Engineer: The target is a PIN domain-containing protein from Deinococcus, and its site mixes leucines, alanines and a phenylalanine with basic and polar side chains. A binder has to cover the nonpolar surface without stranding a charge away from water.

The target sequence is: MTSCIDTNVLSALLAAEPTAPAIAKALNTLRRAGPLIIHGSVYAELLAAPGNTQDHLGFLLQRGQIQVDWNTSEPVWQMSGQAYGRYAGRRAKSGGGPPRRILADFLIGAHALSLGATLVTLDETHYRTAYPALSLIIP

The starting minibinder, of 86 residues, is: SRERRAKLRRLRAILNELYALPPTDKARIEELMAEFERVHDELAAELAEAGLEESEEGRDLRALKADYILFEDSIEDFEAEEAARQ

A model of the two together, with the target as the first chain:
């Protein structure tokens, strides 16, 4: 079983937040069941955070045995755009103001679906709404 | 500071050795984990007292702690699997 990891999970781990031990346990359990993968957008978001260096991120990915999937298929791009459009449309109809989520949030979910993977996330509400068929684990 | 950087370098060296050791080398692993925790706690306290938790050194320390947390959980899993087979 393949598992994908959301940005907020690895961000919490890199910052050694109080949830980090639970995250580490969840990732180790899932690694025994199959590969751990992040979409390239997750890597980019982690690297963009203040204070995160390529070295720190590289050590985390190596030690966690987490692969980066640099290749994004056309169906993943299409699904991401369609999901973002539905989100933006719902928000406009409800008077919620400008979209608060970025396209990367939708790429991450679409990528996990395309692999038949479970997504590990701290923000399950977004993914349940955007991708009802996506299997989720909250660590 | 030169002294805090030496502690950070020691913490990285400990992690590198921990990941290289066979998980059956329990005595050496315990020794290194105890040293990691002592040095980490000393440096964390020093940074907190100086108001430097969000400095480059503070962020480096947290990254090392994250790497240590991954190691700690991996050795707990190994021990649980070993006990289950016995």
């Amino acid at each position: 079983m393949t598992s994908c990891i959301d940005t907020n999970v690895l961000s919490a781990l890199l910052a050694a937040e109080p949830t980090a031990p639970a995250i580490a346990k969840a990732l180790n359990t899932l690694r025994r069941a199959g590969p751990l993968i992040i979409h390239g957008s997750v890597y980019a978001e982690l690297l963009a955070a203040p204070g995160n260096t390529q070295d720190h991120l590289g050590f985390l990915l190596q030690r966690g045995q987490i692969q980066v999937d640099w290749n994004t298929s056309e169906p993943v791009w299409q699904m991401s755009g369609q999901a973002y459009g539905r989100y933006a449309g719902r928000r406009a109809k409800s008077g919620g103001g400008p979209p608060r989520r970025i396209l990367a949030d939708f790429l991450i979910g679409a990528h996990a679906l395309s692999l038949g993977a479970t997504l590990v996330t701290l923000d399950e509400t977004h993914y349940r709404t955007a991708y009802p068929a996506l299997s989720l684990i909250i660590p | 500071s030169r002294e805090r950087r030496a502690k950070l370098r020691r913490l990285r060296a400990i992690l590198n050795e921990l990941y290289a050791l066979p998980p059956t080398d329990k005595a050496r692993i315990e020794e290194l984990m105890a040293e990691f925790e002592r040095v980490h706690d000393e440096l964390a306290a020093e940074l907190a007292e100086a108001g430097l938790e969000e400095s480059e050194e503070g962020r480096d320390l947290r990254a090392l702690k994250a790497d240590y947390i991954l190691f700690e959980d991996s050795i707990e899993d190994f021990e649980a699997e070993e006990a289950a087979r016995q």

Analyst: It meets the site with its first and third helices. All the structures and binding effects here are computed, and none is measured. Each mutant is compared with the baseline, the best design up to that point.

Engineer: Can you tell me whether R12K with I69V makes it a weaker binder?

Analyst: Yes, it is predicted to be weaker. In the baseline, binder Arg12 lies against target Phe59, near the like charge of target Arg63, and binder Ile69 touches target Ala20. The mutant has no reliable bound structure. Lysine keeps the charge and valine is shorter, so packing may be lost without relieving any repulsion, but neither substitution can be blamed alone.

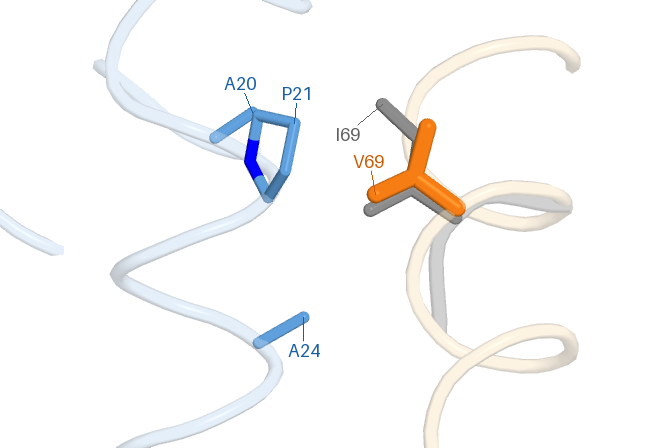
I69V laid onto the baseline pose by target Ala20, Pro21 and Ala24, with the old side chain gray, the new one orange and target residues blue. Here and below, any dashes link polar atoms that lie close in one sampled model; the discussion ignores those that don't recur across predictions.

Engineer: How does A66L affect the thermodynamic favourability of binding?

Analyst: It drops sharply in the prediction. Binder Ala66, in the third helix, rests on target Leu14, and with leucine the binder cannot be placed with confidence. The likely reason is that a space suited to a methyl group cannot take a large branched side chain.

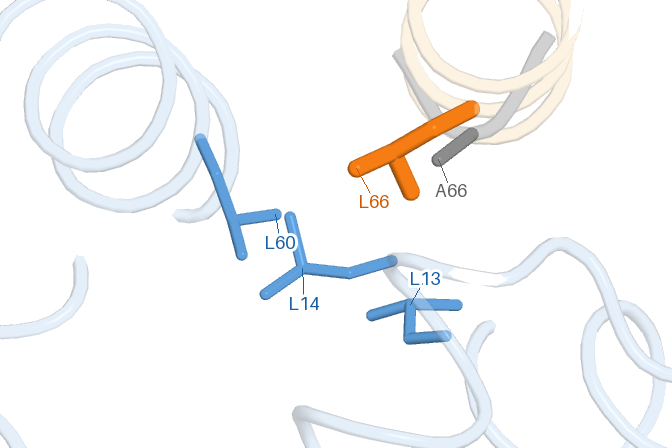
A66L with target Leu13, Leu14 and Leu60.

Engineer: Does Y19F strengthen or weaken the complex?

Analyst: Neither, as modelled, so the baseline keeps Tyr19. Both rings lie against target Arg63 from the binder's first helix, which suggests that the hydroxyl adds little in this setting.

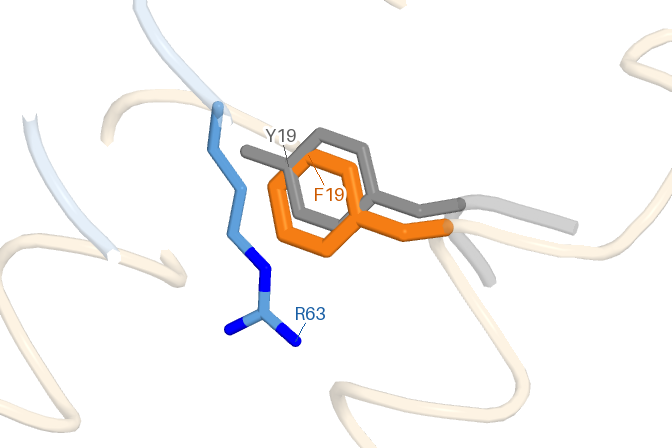
Y19F beside target Arg63.

Engineer: Would L70Y make a weaker binder?

Analyst: Yes, weaker binding is expected. Binder Leu70 sits among target Ala24, Leu60 and Arg63, whereas the tyrosine mutant finds no convincing pose. A long, rigid ring probably fits that space less well.

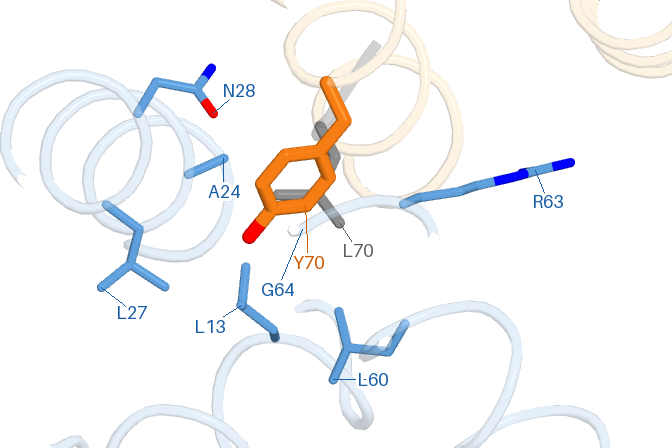
L70Y among target Leu13, Ala24, Leu27, Asn28, Leu60, Arg63 and Gly64.

Engineer: What happens to the favourability of binding with R59I and R62M together?

Analyst: It is computed to go down. Binder Arg59 and Arg62 lean on target loop residues Gly51 and Ala15, respectively, and the mutant's placement is uncertain. Flexible, charged side chains may suit these loops, though the pair leaves each substitution's share unknown.

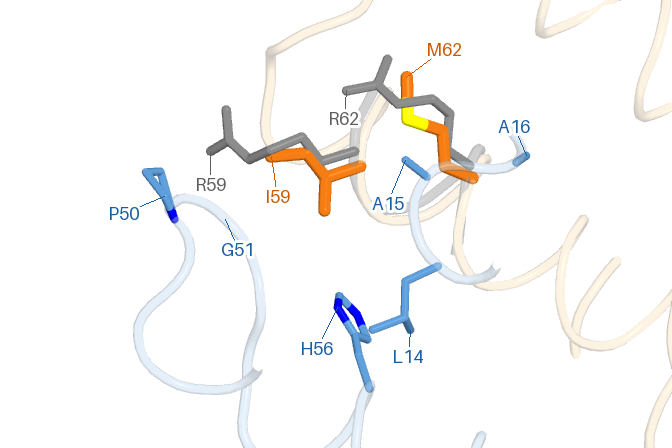
R59I and R62M with target Leu14, Ala15, Ala16, Pro50, Gly51 and His56.

Engineer: Is the complex stronger or weaker with E81D?

Analyst: It is predicted to be about the same, and Glu81 stays in the binder. Either acid forms a salt bridge with target Arg32, so the shorter chain appears to reach well enough.

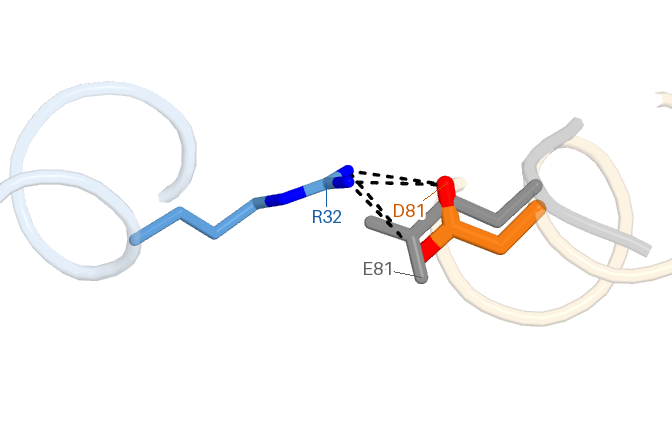
E81D beside target Arg32.

Engineer: I wonder whether L15I with I69V weakens binding.

Analyst: Yes, greatly, according to the prediction. Binder Leu15 only grazes target Arg63, binder Ile69 rests on target Ala20, and the mutant has no dependable pose. Both mutants containing I69V fare poorly, which casts suspicion on it without isolating it. Isoleucine, branched close to the backbone, could also disturb the first helix.

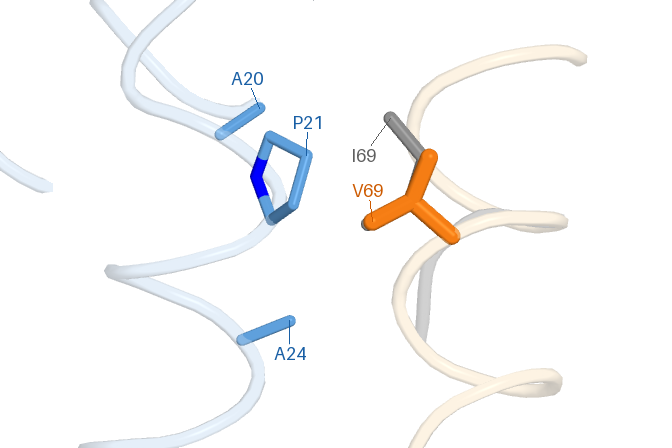
I69V laid onto the baseline pose by target Ala20, Pro21 and Ala24.

Engineer: How does the favourability of binding respond to N16W?

Analyst: It falls steeply in the model. Binder Asn16 hydrogen-bonds to target Arg63, and with tryptophan no clear binding arrangement emerges. The indole is much bulkier and has no oxygen to accept that bond, and either difference could matter.

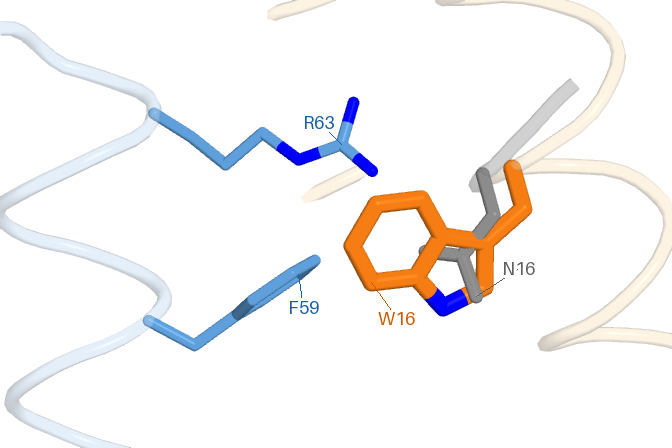
N16W with target Phe59 and Arg63.

Engineer: Do E56D and D67E together strengthen or weaken the complex?

Analyst: They are predicted to strengthen it, and this mutant becomes the baseline. Binder position 56 makes no lasting target contact with either acid. Binder Asp67 packs against target Arg63 and forms a salt bridge with it, while the longer Glu67 lies on target Phe59 instead.

Target Arg63 also loses its hydrogen bond to binder Asn16 and its packing with binder Leu70, but is no longer near binder Arg12. Less repulsion and new packing may outweigh the losses, though neither substitution can be credited alone.

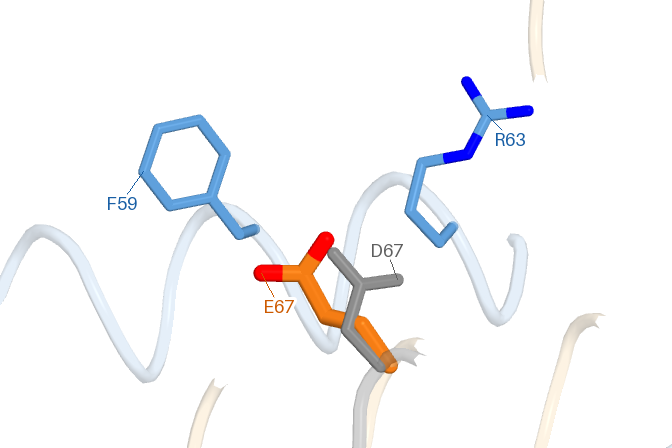
D67E with target Phe59 and Arg63.

Engineer: On this baseline, does Y19F give a weaker binder?

Analyst: No, a far stronger one by prediction, and it is carried forward. Binder Phe19 lies against target Arg63 as tyrosine does. Around it, binder Asn16 regains its hydrogen bond to that arginine and binder Ala66 picks up target Leu13. However, binder Arg12 is again near target Arg63, and binder Leu70 leaves target Leu60.

The binder may be seated better, but these mixed changes don't fully explain so large a gain. Since Y19F is neutral in the starting design, its value appears to depend on the substitutions at 56 and 67.

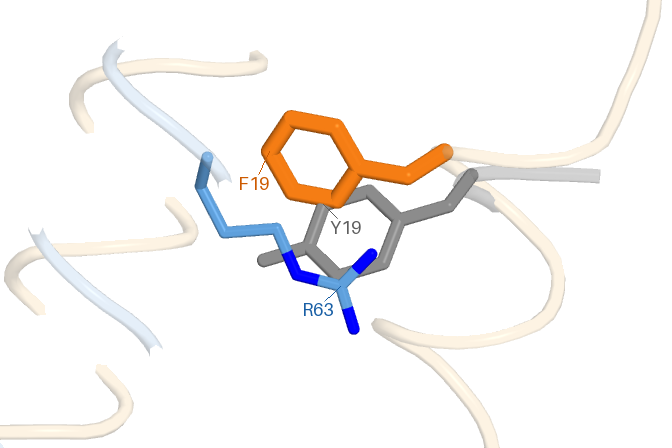
Y19F beside target Arg63.

Engineer: What does A66Y do to the favourability of binding?

Analyst: It lowers it greatly, as computed. Binder Ala66 now nestles against target Leu13 and Leu14, and the tyrosine mutant has no trustworthy pose. As with leucine, lack of room is the likely cause.

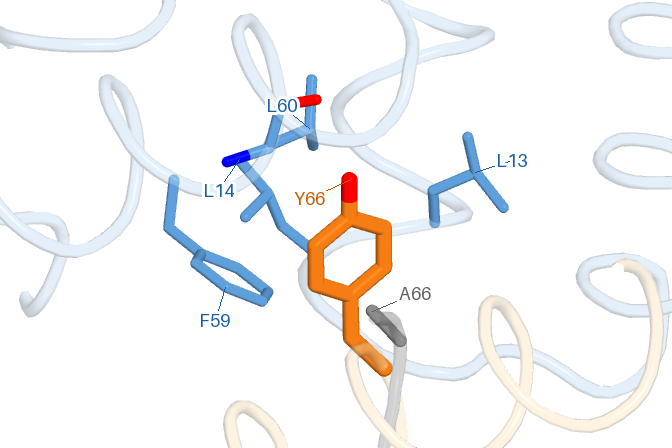
A66Y with target Leu13, Leu14, Phe59 and Leu60.

Engineer: Does E81D strengthen or weaken the present complex?

Analyst: Neither, in the prediction, so it is not kept. Binder Glu81 only brushes target Arg32 here, and Asp81 has no persistent partner on the target. There seems to be little to lose.

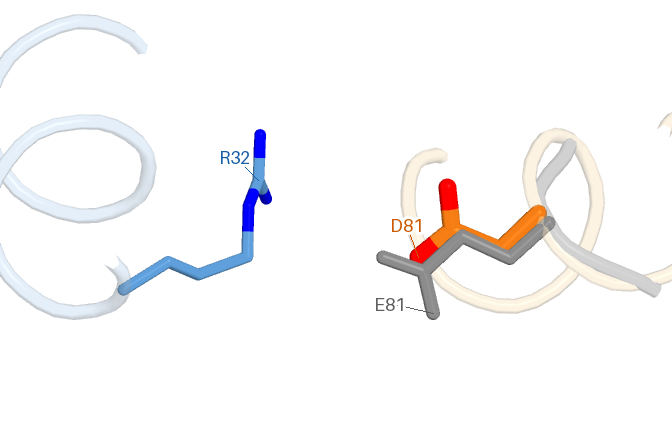
E81D with target Arg32.

Engineer: Is this baseline a weaker binder with L70Y?

Analyst: Yes, it is modelled as much weaker. Binder Leu70 touches target Leu13, Ala24 and Arg63, with a backbone hydrogen bond to target Asn28. Tyrosine contacts target Ala24, Asn28, Arg63 and Gly64 and hydrogen-bonds to target Asn28 and Arg31. But target Leu13 loses its contacts with binder positions 66 and 70, and binder Arg62 leaves target Ala15. The new polar bonds apparently cannot repay the disturbed nonpolar fit.

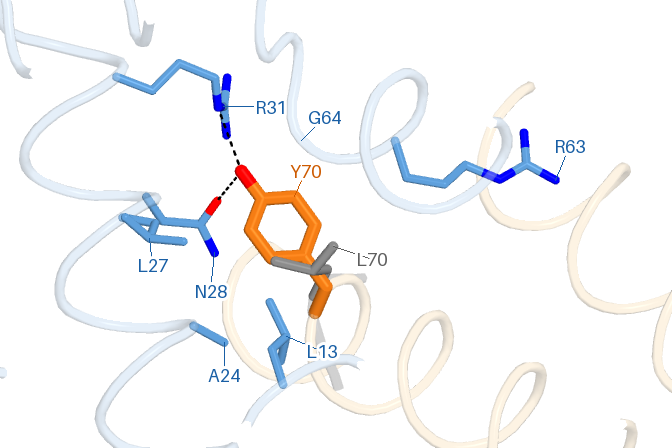
L70Y among target Leu13, Ala24, Leu27, Asn28, Arg31, Arg63 and Gly64.

Engineer: How is the favourability of binding affected by R62F?

Analyst: It is predicted to be essentially unaffected, and the baseline keeps Arg62. Both side chains rest on target Ala15, although binder Ile69 loses target Pro21 in the mutant. The positive charge at 62 therefore seems dispensable here.

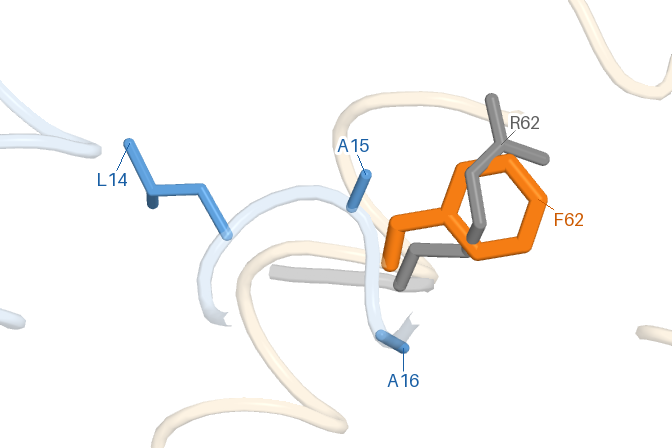
R62F with target Leu14, Ala15 and Ala16.

Engineer: Does D77Q make the complex stronger or weaker?

Analyst: Stronger, as computed, and it joins the baseline. Binder Asp77 forms a salt bridge with target Arg32. Gln77 hydrogen-bonds to target Thr29 instead, while binder Glu81 takes up the salt bridge. Plausibly the two acids compete for one arginine, and a neutral amide lets each position have its own partner.

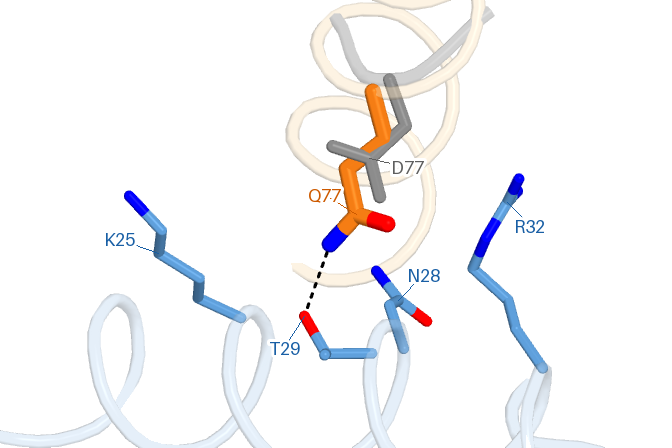
D77Q with target Lys25, Asn28, Thr29 and Arg32.

Engineer: Can you tell me whether N16D weakens binding?

Analyst: The predicted binding is just equivalent, so the binder keeps Asn16. Its hydrogen bond to target Arg63 becomes a salt bridge with aspartate. The added attraction may be offset by the cost of stripping water from a charge.

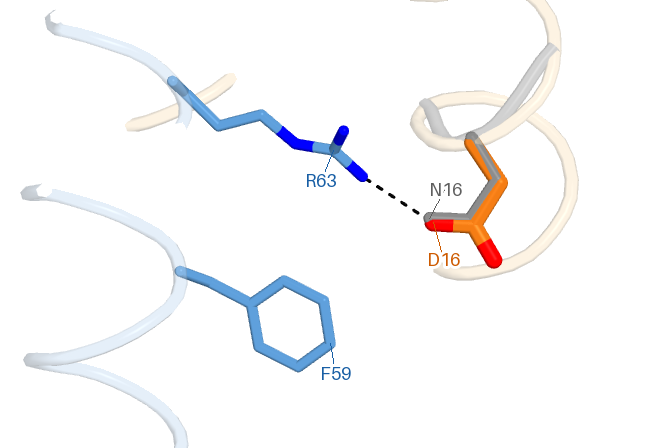
N16D with target Phe59 and Arg63.

Engineer: How does L70S change the favourability of binding?

Analyst: It is expected to fall a long way. Binder Leu70 packs between target Leu13, Ala24 and Arg63, and the serine mutant cannot be positioned reliably. A small polar side chain presumably leaves that space unfilled. Taken with tyrosine, this suggests a need for both the shape and the nonpolar character of leucine.

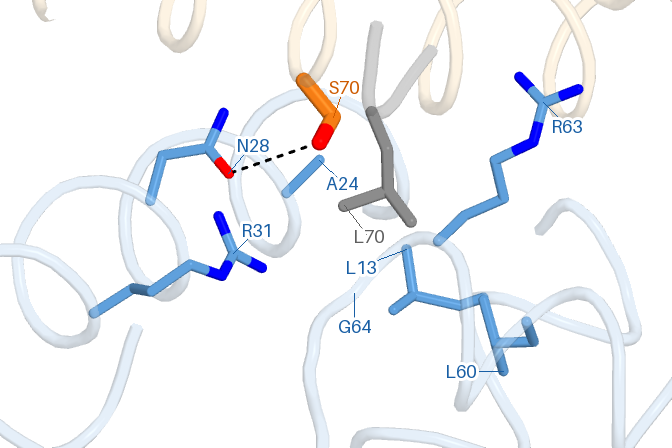
L70S among target Leu13, Ala24, Asn28, Arg31, Leu60, Arg63 and Gly64.

Engineer: Does Q77L strengthen or weaken the complex?

Analyst: It weakens it severely in the prediction. Binder Gln77's hydrogen bond to target Thr29 disappears, and leucine merely skims target Arg31, Arg32 and Gln65. The binder shifts, so that its Arg62 touches target Glu17 and hydrogen-bonds to the backbone of target Ala16 and Glu17. Meanwhile binder Arg12 leaves target Phe59, binder Arg59 leaves target Gly51, and binder Asp60 loses its hydrogen bond to target His56. A polar partner at 77 may help hold the whole binder in register.

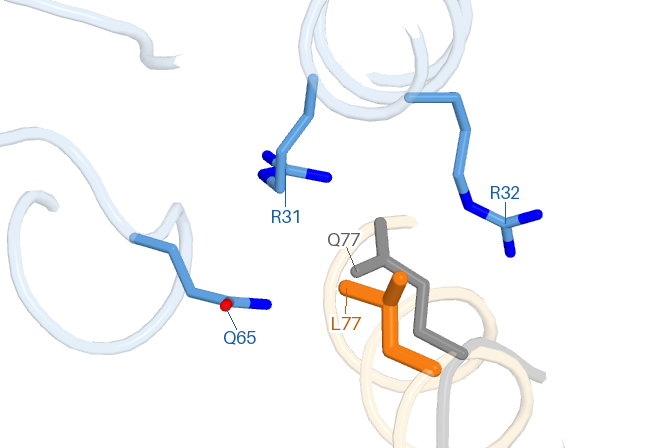
Q77L with target Arg31, Arg32 and Gln65, the old binder laid onto the new pose.

Engineer: Which design comes out best overall?

Analyst: The one carrying Y19F, E56D, D67E and D77Q. It is predicted to bind far better than the start, and its interface is modelled with confidence.

Its sequence is: SRERRAKLRRLRAILNELFALPPTDKARIEELMAEFERVHDELAAELAEAGLEESDEGRDLRALKAEYILFEDSIEQFEAEEAARQ

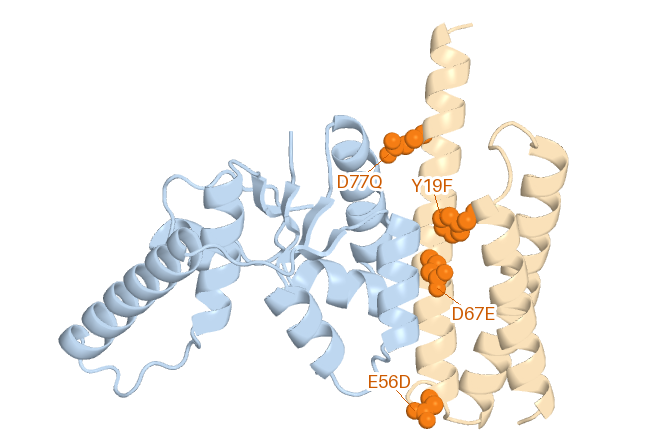
The whole final complex, with the target pale blue, the binder pale orange and the side chains that differ from the start as orange spheres.

Engineer: What does this target want from a binder?

Analyst: The predictions favor a closely fitted nonpolar centre on the third helix: a small binder Ala66 against target Leu13 and Leu14, and a medium aliphatic Leu70 against target Leu13, Ala24 and Arg63. Beside them, binder Ile69 covers target Ala20 and Pro21.

They also favor surrounding target Arg63 with the binder's Phe19 ring, a small hydrogen-bond acceptor at 16, and Glu67, which in the final complex forms a salt bridge with it and touches target Phe59. Glu67 is only assessed together with Asp56, and Phe19 helps only with that pair present. Toward the edges, the favored pairings are polar: binder Asp60 with target His56, binder Asp73 with target Asn28, binder Gln77 with target Thr29, and binder Glu81 with target Arg32.

Binder position 62 tolerates phenylalanine, and 81 tolerates aspartate in the designs with Asp77. The predictions argue against bulk at 66, tryptophan at 16, tyrosine or serine at 70, and leucine at 77. They also advise caution over valine at 69, though that evidence comes only from paired substitutions.